Antibody Fv design against a carrier domain-containing protein

The target was a carrier domain-containing protein from Candidatus Woesebacteria.

Target sequence: MDSPDKLNIIKVKKILAEHLGIEPDDIELNDSLTEDLHMKPSDIVDFTVGLSSKGIETDKIDLTSIETLGDLLESLGYDIEY

Starting Fv, with the heavy and light chains each numbered sequentially: VH: EVQLVQSGPELKKPGASVKVSCKASGYTFTDYIMNWVRQAPGQGLEWMGWIITDTGEPTYADDFKGRFVFSLDTSVSTAYLQISSLKAEDTAVYYCERLDKSGNWGQGTLVTVSS VL: DIQVTQSPSSLSASVGDRVTITCITSTDSKKPFNWYQQKPGKVPKLLISGASKLQPGVPSRFSGSGSGTDFTLTISSLQPEDVATYYCLQTLLYSFTFGQGTKVEIK

All structures here were computed rather than measured, as was every verdict on whether a replacement strengthened, weakened or maintained binding.

Trial 1. With heavy D54L + light N34D, predicted affinity decreased sharply relative to the starting design, which remained the parent. Heavy D54, in CDR-H2, had rested against target K40, P41 and S42 and made hydrogen bonds to both the backbone and the side chain of S42. Light N34, in CDR-L1, had a hydrogen bond to target T64. Leucine has no polar atoms in its side chain, and aspartate adds a charge while giving up the amide donor of asparagine, so either replacement could have done harm. The variant could not be placed reliably on the target, and the loss could not be divided between the two.

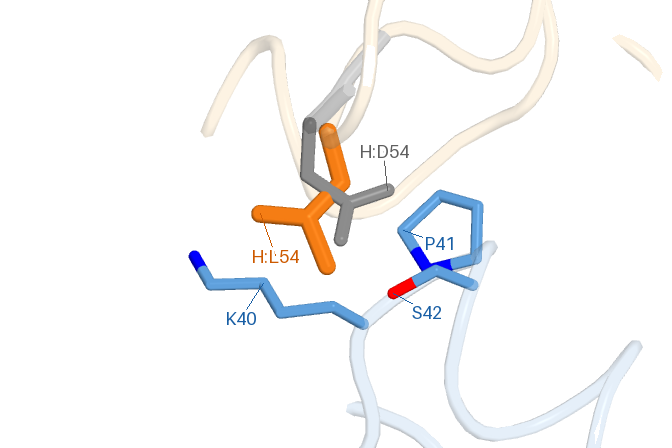
Heavy D54L overlaid on the parent complex near target K40, P41 and S42, with the old side chain in gray, the new one in orange and target residues in blue. In every panel, a dashed line is a polar contact in that particular model; a bond that most other predictions lack is treated as absent in the text.

Trial 2. Heavy D54Q, on its own, scored far below the parent and was discarded. Again no dependable model of the complex emerged. Glutamine can still form hydrogen bonds, but it is neutral and one carbon longer than aspartate. Target S42 lies near the start of a helix, where exposed backbone NH groups make good partners for a short carboxylate. The inference was that this site needed the charge or the reach of aspartate, and that polarity alone was not enough.

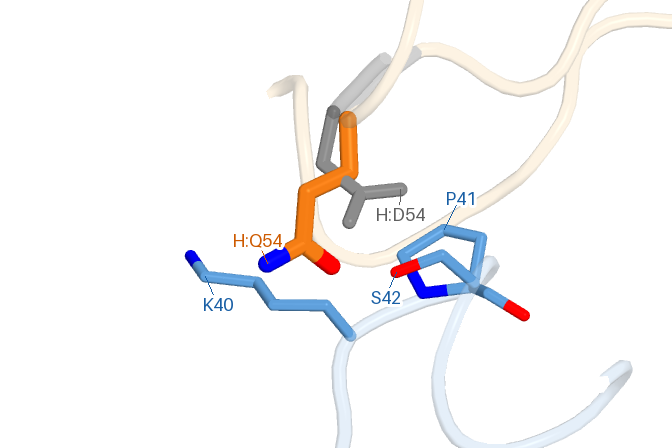
Heavy D54Q overlaid on the parent complex, with target K40, P41 and S42.

Trial 3. Light T91P was expected to be a stronger binder and became the new parent. The threonine, in CDR-L3, had only grazed target I61 and D62, whereas the proline sat against D62. Little was given up by removing a hydroxyl that made no hydrogen bond to the target. The ring probably offered a closer fit to this target loop, and by restricting its own backbone it may also have helped hold CDR-L3 in a suitable shape.

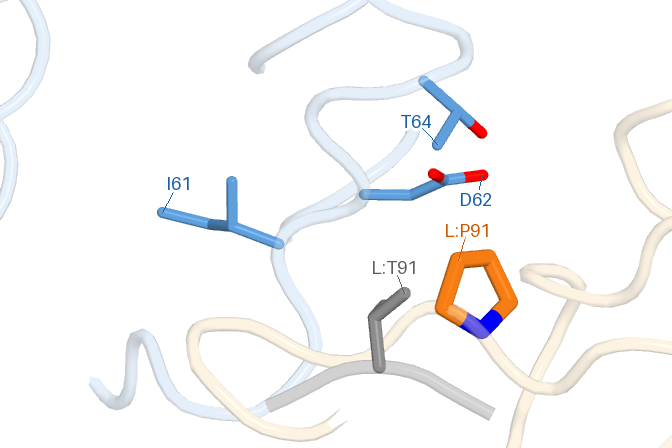
Light T91P, with target I61, D62 and T64.

Trial 4. Light K31R left predicted affinity essentially unchanged, and the parent was kept. This CDR-L1 lysine had formed a salt bridge with target D59 in the starting design, but in the current parent it had no persistent partner. The arginine reached target E74, lying against it and forming a salt bridge. That the new pairing brought no clear benefit may reflect exposure to water, where the attraction between charges is largely offset by the cost of desolvating and immobilizing a long side chain.

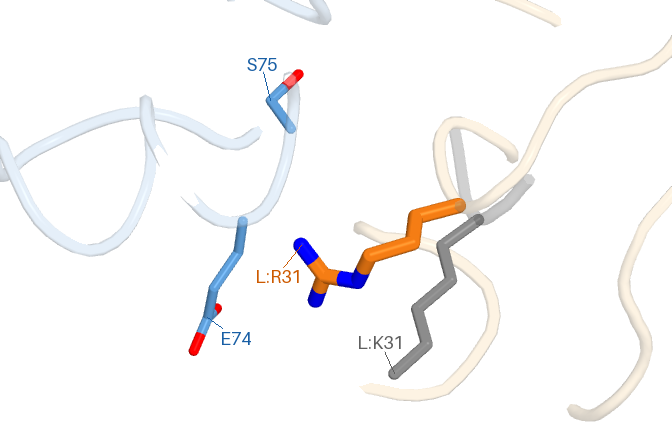
Light K31R, with target E74 and S75.

Trial 5. Heavy I52E was expected to be a much weaker binder than the parent and was dropped. The isoleucine, in CDR-H2, had covered target P41, S42 and V45, a small and mostly nonpolar patch. With glutamate there, no credible bound arrangement was found. A carboxylate pressed onto proline and valine would lose its water without gaining a countercharge, and it would also lie near the negative charge of heavy D54. Either effect could have contributed to the result.

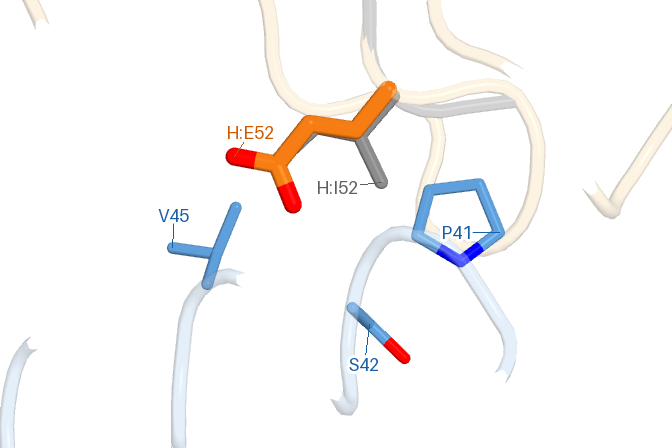
Heavy I52E overlaid on the parent complex, with target P41, S42 and V45.

Trial 6. Predicted affinity decreased with light Y94E, so the tyrosine stayed. In the parent this CDR-L3 residue made only glancing contact with target V45, and the glutamate made no lasting contact at all. So small a difference in contacts did not fully explain the outcome. The aromatic ring may have supported its own loop, or an added negative charge may have been unwelcome near an already acidic target.

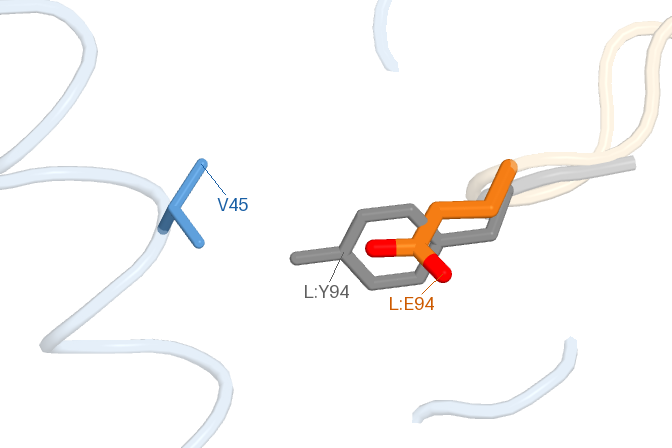
Light Y94E, with target V45.

Trial 7. Heavy D100V + light P32H scored above the parent, and both replacements were carried forward. Heavy position 100, in CDR-H3, only brushed target T64, whether it held aspartate or valine. In CDR-L1, light P32 had leaned on target D62, and the larger histidine kept that contact while extending to target S75. The visible gain was thus on the light chain, but removing a carboxylate near an acidic surface could have helped without producing any new contact. Neither replacement was tested alone, so the credit belonged to the pair.

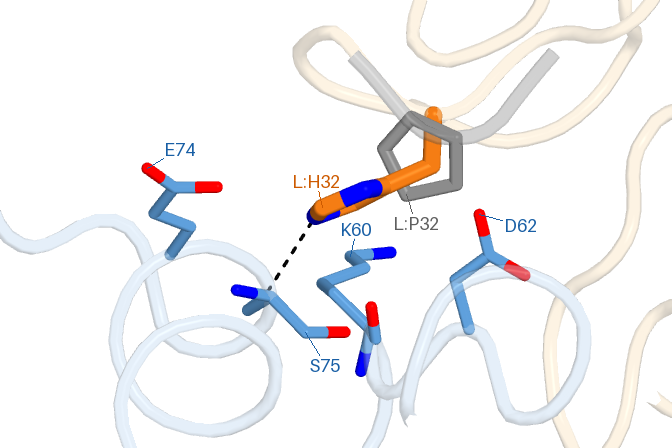
Light P32H, with target K60, D62, E74 and S75.

Trial 8. Light H32S increased predicted affinity further, and this variant took over as the parent. The serine gave up the histidine's contacts with target D62 and S75 and instead made a hydrogen bond to the backbone of target K60. Changes appeared elsewhere too. Light L93 gained contacts with target T58 and D59, including a hydrogen bond between its backbone and that of D59. Heavy D31 no longer sat close to the like charge of target E35, while light P91 lost a contact with target T64. The smaller side chain seemed to let the light chain settle more snugly along the target loop from T58 to K60, trading bulk for well-placed hydrogen bonds.

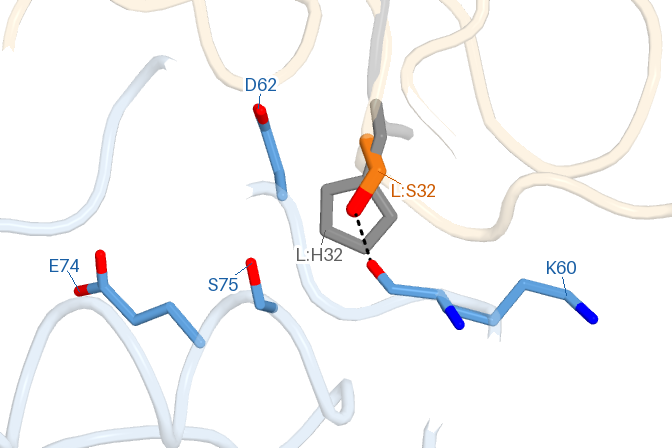
Light H32S, with target K60, D62, E74 and S75.

Trial 9. The light L93P variant scored below the parent and was set aside. In CDR-L3, the leucine had spanned target T48, T58, D59 and L63, in addition to its main-chain hydrogen bond with D59. Proline touched only target D59 and I61, and the hydrogen bond was gone. Light S32 picked up a hydrogen bond to target S75, evidently too little to compensate. Proline lacks both the reach of leucine and a backbone NH, so the loss probably involved side chain and main chain together. It had suited light position 91, where there was much less contact to lose.

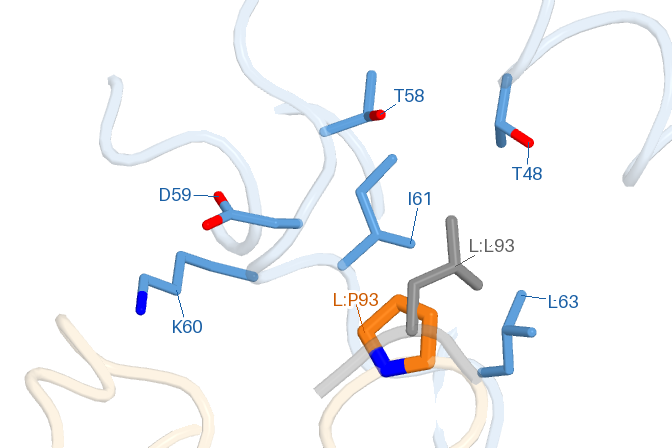
Light L93P, with target T48, T58, D59, K60, I61 and L63.

Trial 10. Heavy D54K caused a large decrease in predicted affinity and was not retained. The aspartate's two hydrogen bonds to target S42 disappeared, along with its contacts with target K40 and P41. The lysine formed a salt bridge with target D43, and the Fv shifted on the target. Heavy T30 and D31 now made backbone hydrogen bonds to S42, and heavy D31 lay against K40, but heavy D31 and Y32 came away from target T34 and heavy I33 from P41. The new ion pair apparently could not make up for the loss of a closely fitted anchor and the contacts around it.

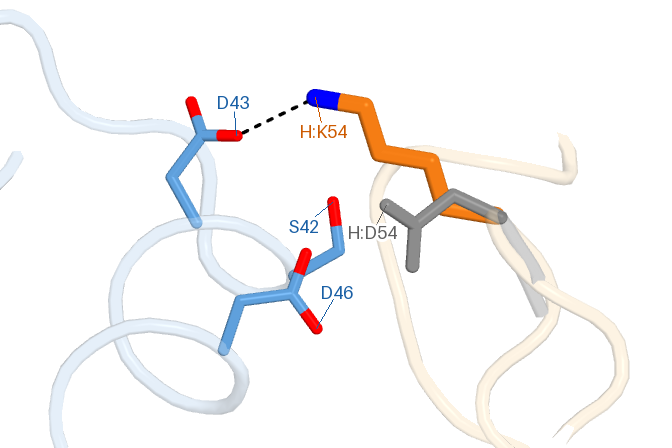
Heavy D54K, with the parent overlaid on the variant complex and target S42, D43 and D46 shown.

Trial 11. Heavy I52A was expected to be a weaker binder, and the parent again stood. Where the isoleucine had sat firmly on target P41 and S42, the alanine's methyl group only just reached P41. This replacement removed nonpolar bulk without introducing a charge, and its penalty was milder than that of glutamate in trial 5. Together, the two results suggested that the position needed enough hydrocarbon to cover the patch, and that leaving it underfilled was less damaging than placing an acid there.

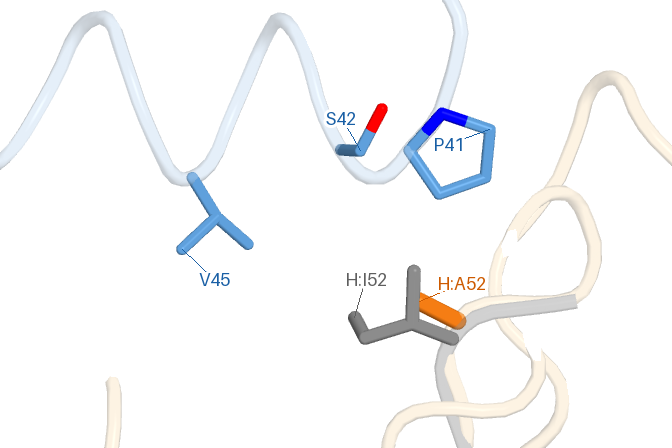
Heavy I52A, with target P41, S42 and V45.

Trial 12. Heavy T55V + light K31R scored about level with the parent, and neither replacement was adopted. In CDR-H2, exchanging the threonine hydroxyl for a methyl group turned a marginal contact with target S42 into a fuller one, and heavy I52 gained a contact with target V45. Light position 31 had no stable partner as either lysine or arginine, so the salt bridge of trial 4 did not recur. Unless the two replacements offset each other, both positions appeared tolerant of conservative changes, and the extra nonpolar contact counted for little.

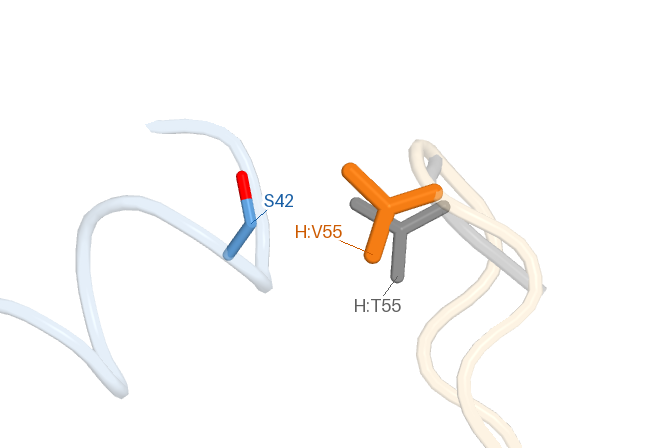
Heavy T55V, with target S42.

Trial 13. For heavy I52V + heavy D54M, predicted affinity decreased steeply, and the pair was rejected. The shorter valine left target P41 and S42 and only skimmed target V45. The methionine kept a faint contact with S42 but neither of the aspartate's hydrogen bonds. The Fv moved much as in trial 10, with heavy T30 and D31 engaging target S42 while the contacts of heavy D31 and Y32 with target T34, and of heavy I33 with P41, were lost. That resemblance suggested that removing the aspartate could have been sufficient, although the valine's share could not be separated.

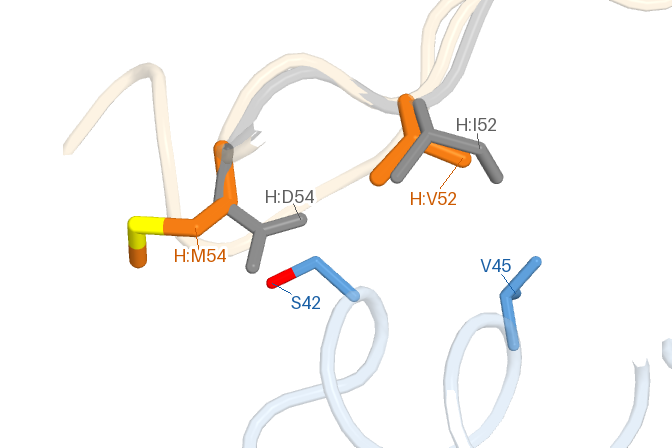
Heavy D54M + heavy I52V, with the parent overlaid on the variant complex and target S42 and V45 shown.

Trial 14. Light F96W was expected to bind about as well as the parent, which therefore kept its phenylalanine. Both aromatic rings, at this position in CDR-L3, lay against target T64. Nearby, light L93 exchanged its contact with target T58 for one with target I61. There seemed to be room for the larger indole, but it reached no additional target residue and its NH found no partner on the target, which would account for the absence of a gain.

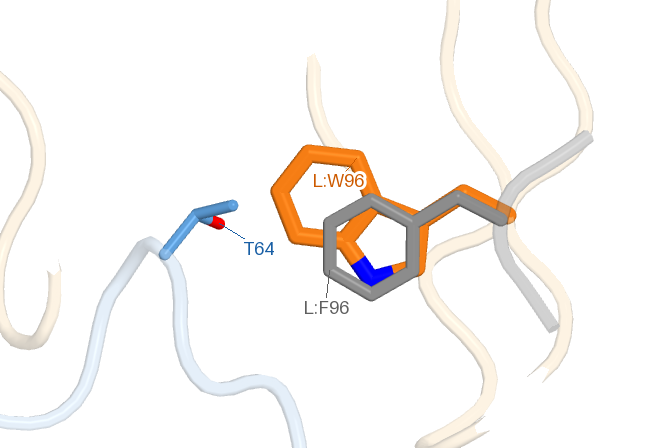
Light F96W, with target T64.

Trial 15. Heavy D54R scored far below the parent and was not carried forward. The arginine made a salt bridge with target D46 in place of the aspartate's contacts with target K40, P41 and S42. The same displacement followed: heavy T30 and D31 formed backbone hydrogen bonds to S42, while heavy D31 and Y32 lost target T34 and heavy I33 lost P41. Every variant lacking heavy D54 had now fared badly, whether the substitute was nonpolar, neutral and polar, or basic. The simplest reading was that the aspartate's hydrogen bonds to S42 held the heavy chain in register.

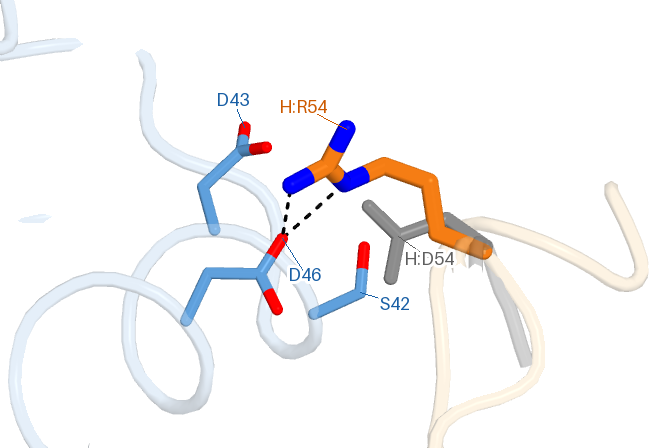
Heavy D54R, with the parent overlaid on the variant complex and target S42, D43 and D46 shown.

The best design overall was the one from trial 8, which differed from the start by heavy D100V + light P32S + light T91P. It was expected to be a much stronger binder than the starting Fv, though its interface was modelled with only moderate confidence.

Final Fv: VH: EVQLVQSGPELKKPGASVKVSCKASGYTFTDYIMNWVRQAPGQGLEWMGWIITDTGEPTYADDFKGRFVFSLDTSVSTAYLQISSLKAEDTAVYYCERLVKSGNWGQGTLVTVSS VL: DIQVTQSPSSLSASVGDRVTITCITSTDSKKSFNWYQQKPGKVPKLLISGASKLQPGVPSRFSGSGSGTDFTLTISSLQPEDVATYYCLQPLLYSFTFGQGTKVEIK

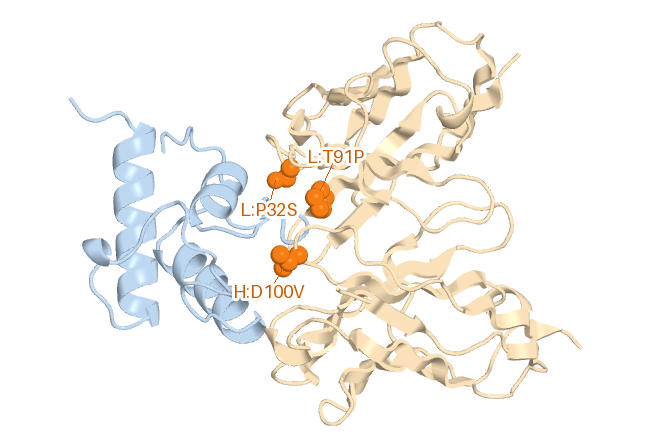
The final complex, with the target in pale blue, the Fv in pale orange and the side chains that differ from the start as orange spheres.

Taken together, the predictions favored a binder that gripped two parts of this target. At target K40 to S42, they favored aspartate at heavy 54, hydrogen bonded to S42, beside a sizeable nonpolar residue, isoleucine, at heavy 52. Along the target loop from T58 to T64, they favored a small hydrogen-bonding serine at light 32, proline at light 91, and leucine at light 93 with its backbone paired to target D59. Either phenylalanine or tryptophan served at light 96, tyrosine was preferred to glutamate at light 94, and valine at heavy 100 was supported only as part of a pair.

Other contacts in the final model were never tested individually. These included heavy I33 on target P41, heavy W50 and L99 on target L63, the hydrogen bond from light N34 to target T64, and salt bridges from heavy D31, heavy K101 and light K53 to target K40, E67 and E74, respectively.

The predictions argued against replacing heavy D54, shrinking or acidifying heavy 52, and putting proline at light 93 or glutamate at light 94. Although the target was acidic, none of the new salt bridges to it came with a predicted gain. Close fit and hydrogen bonds to the target backbone were the better guides.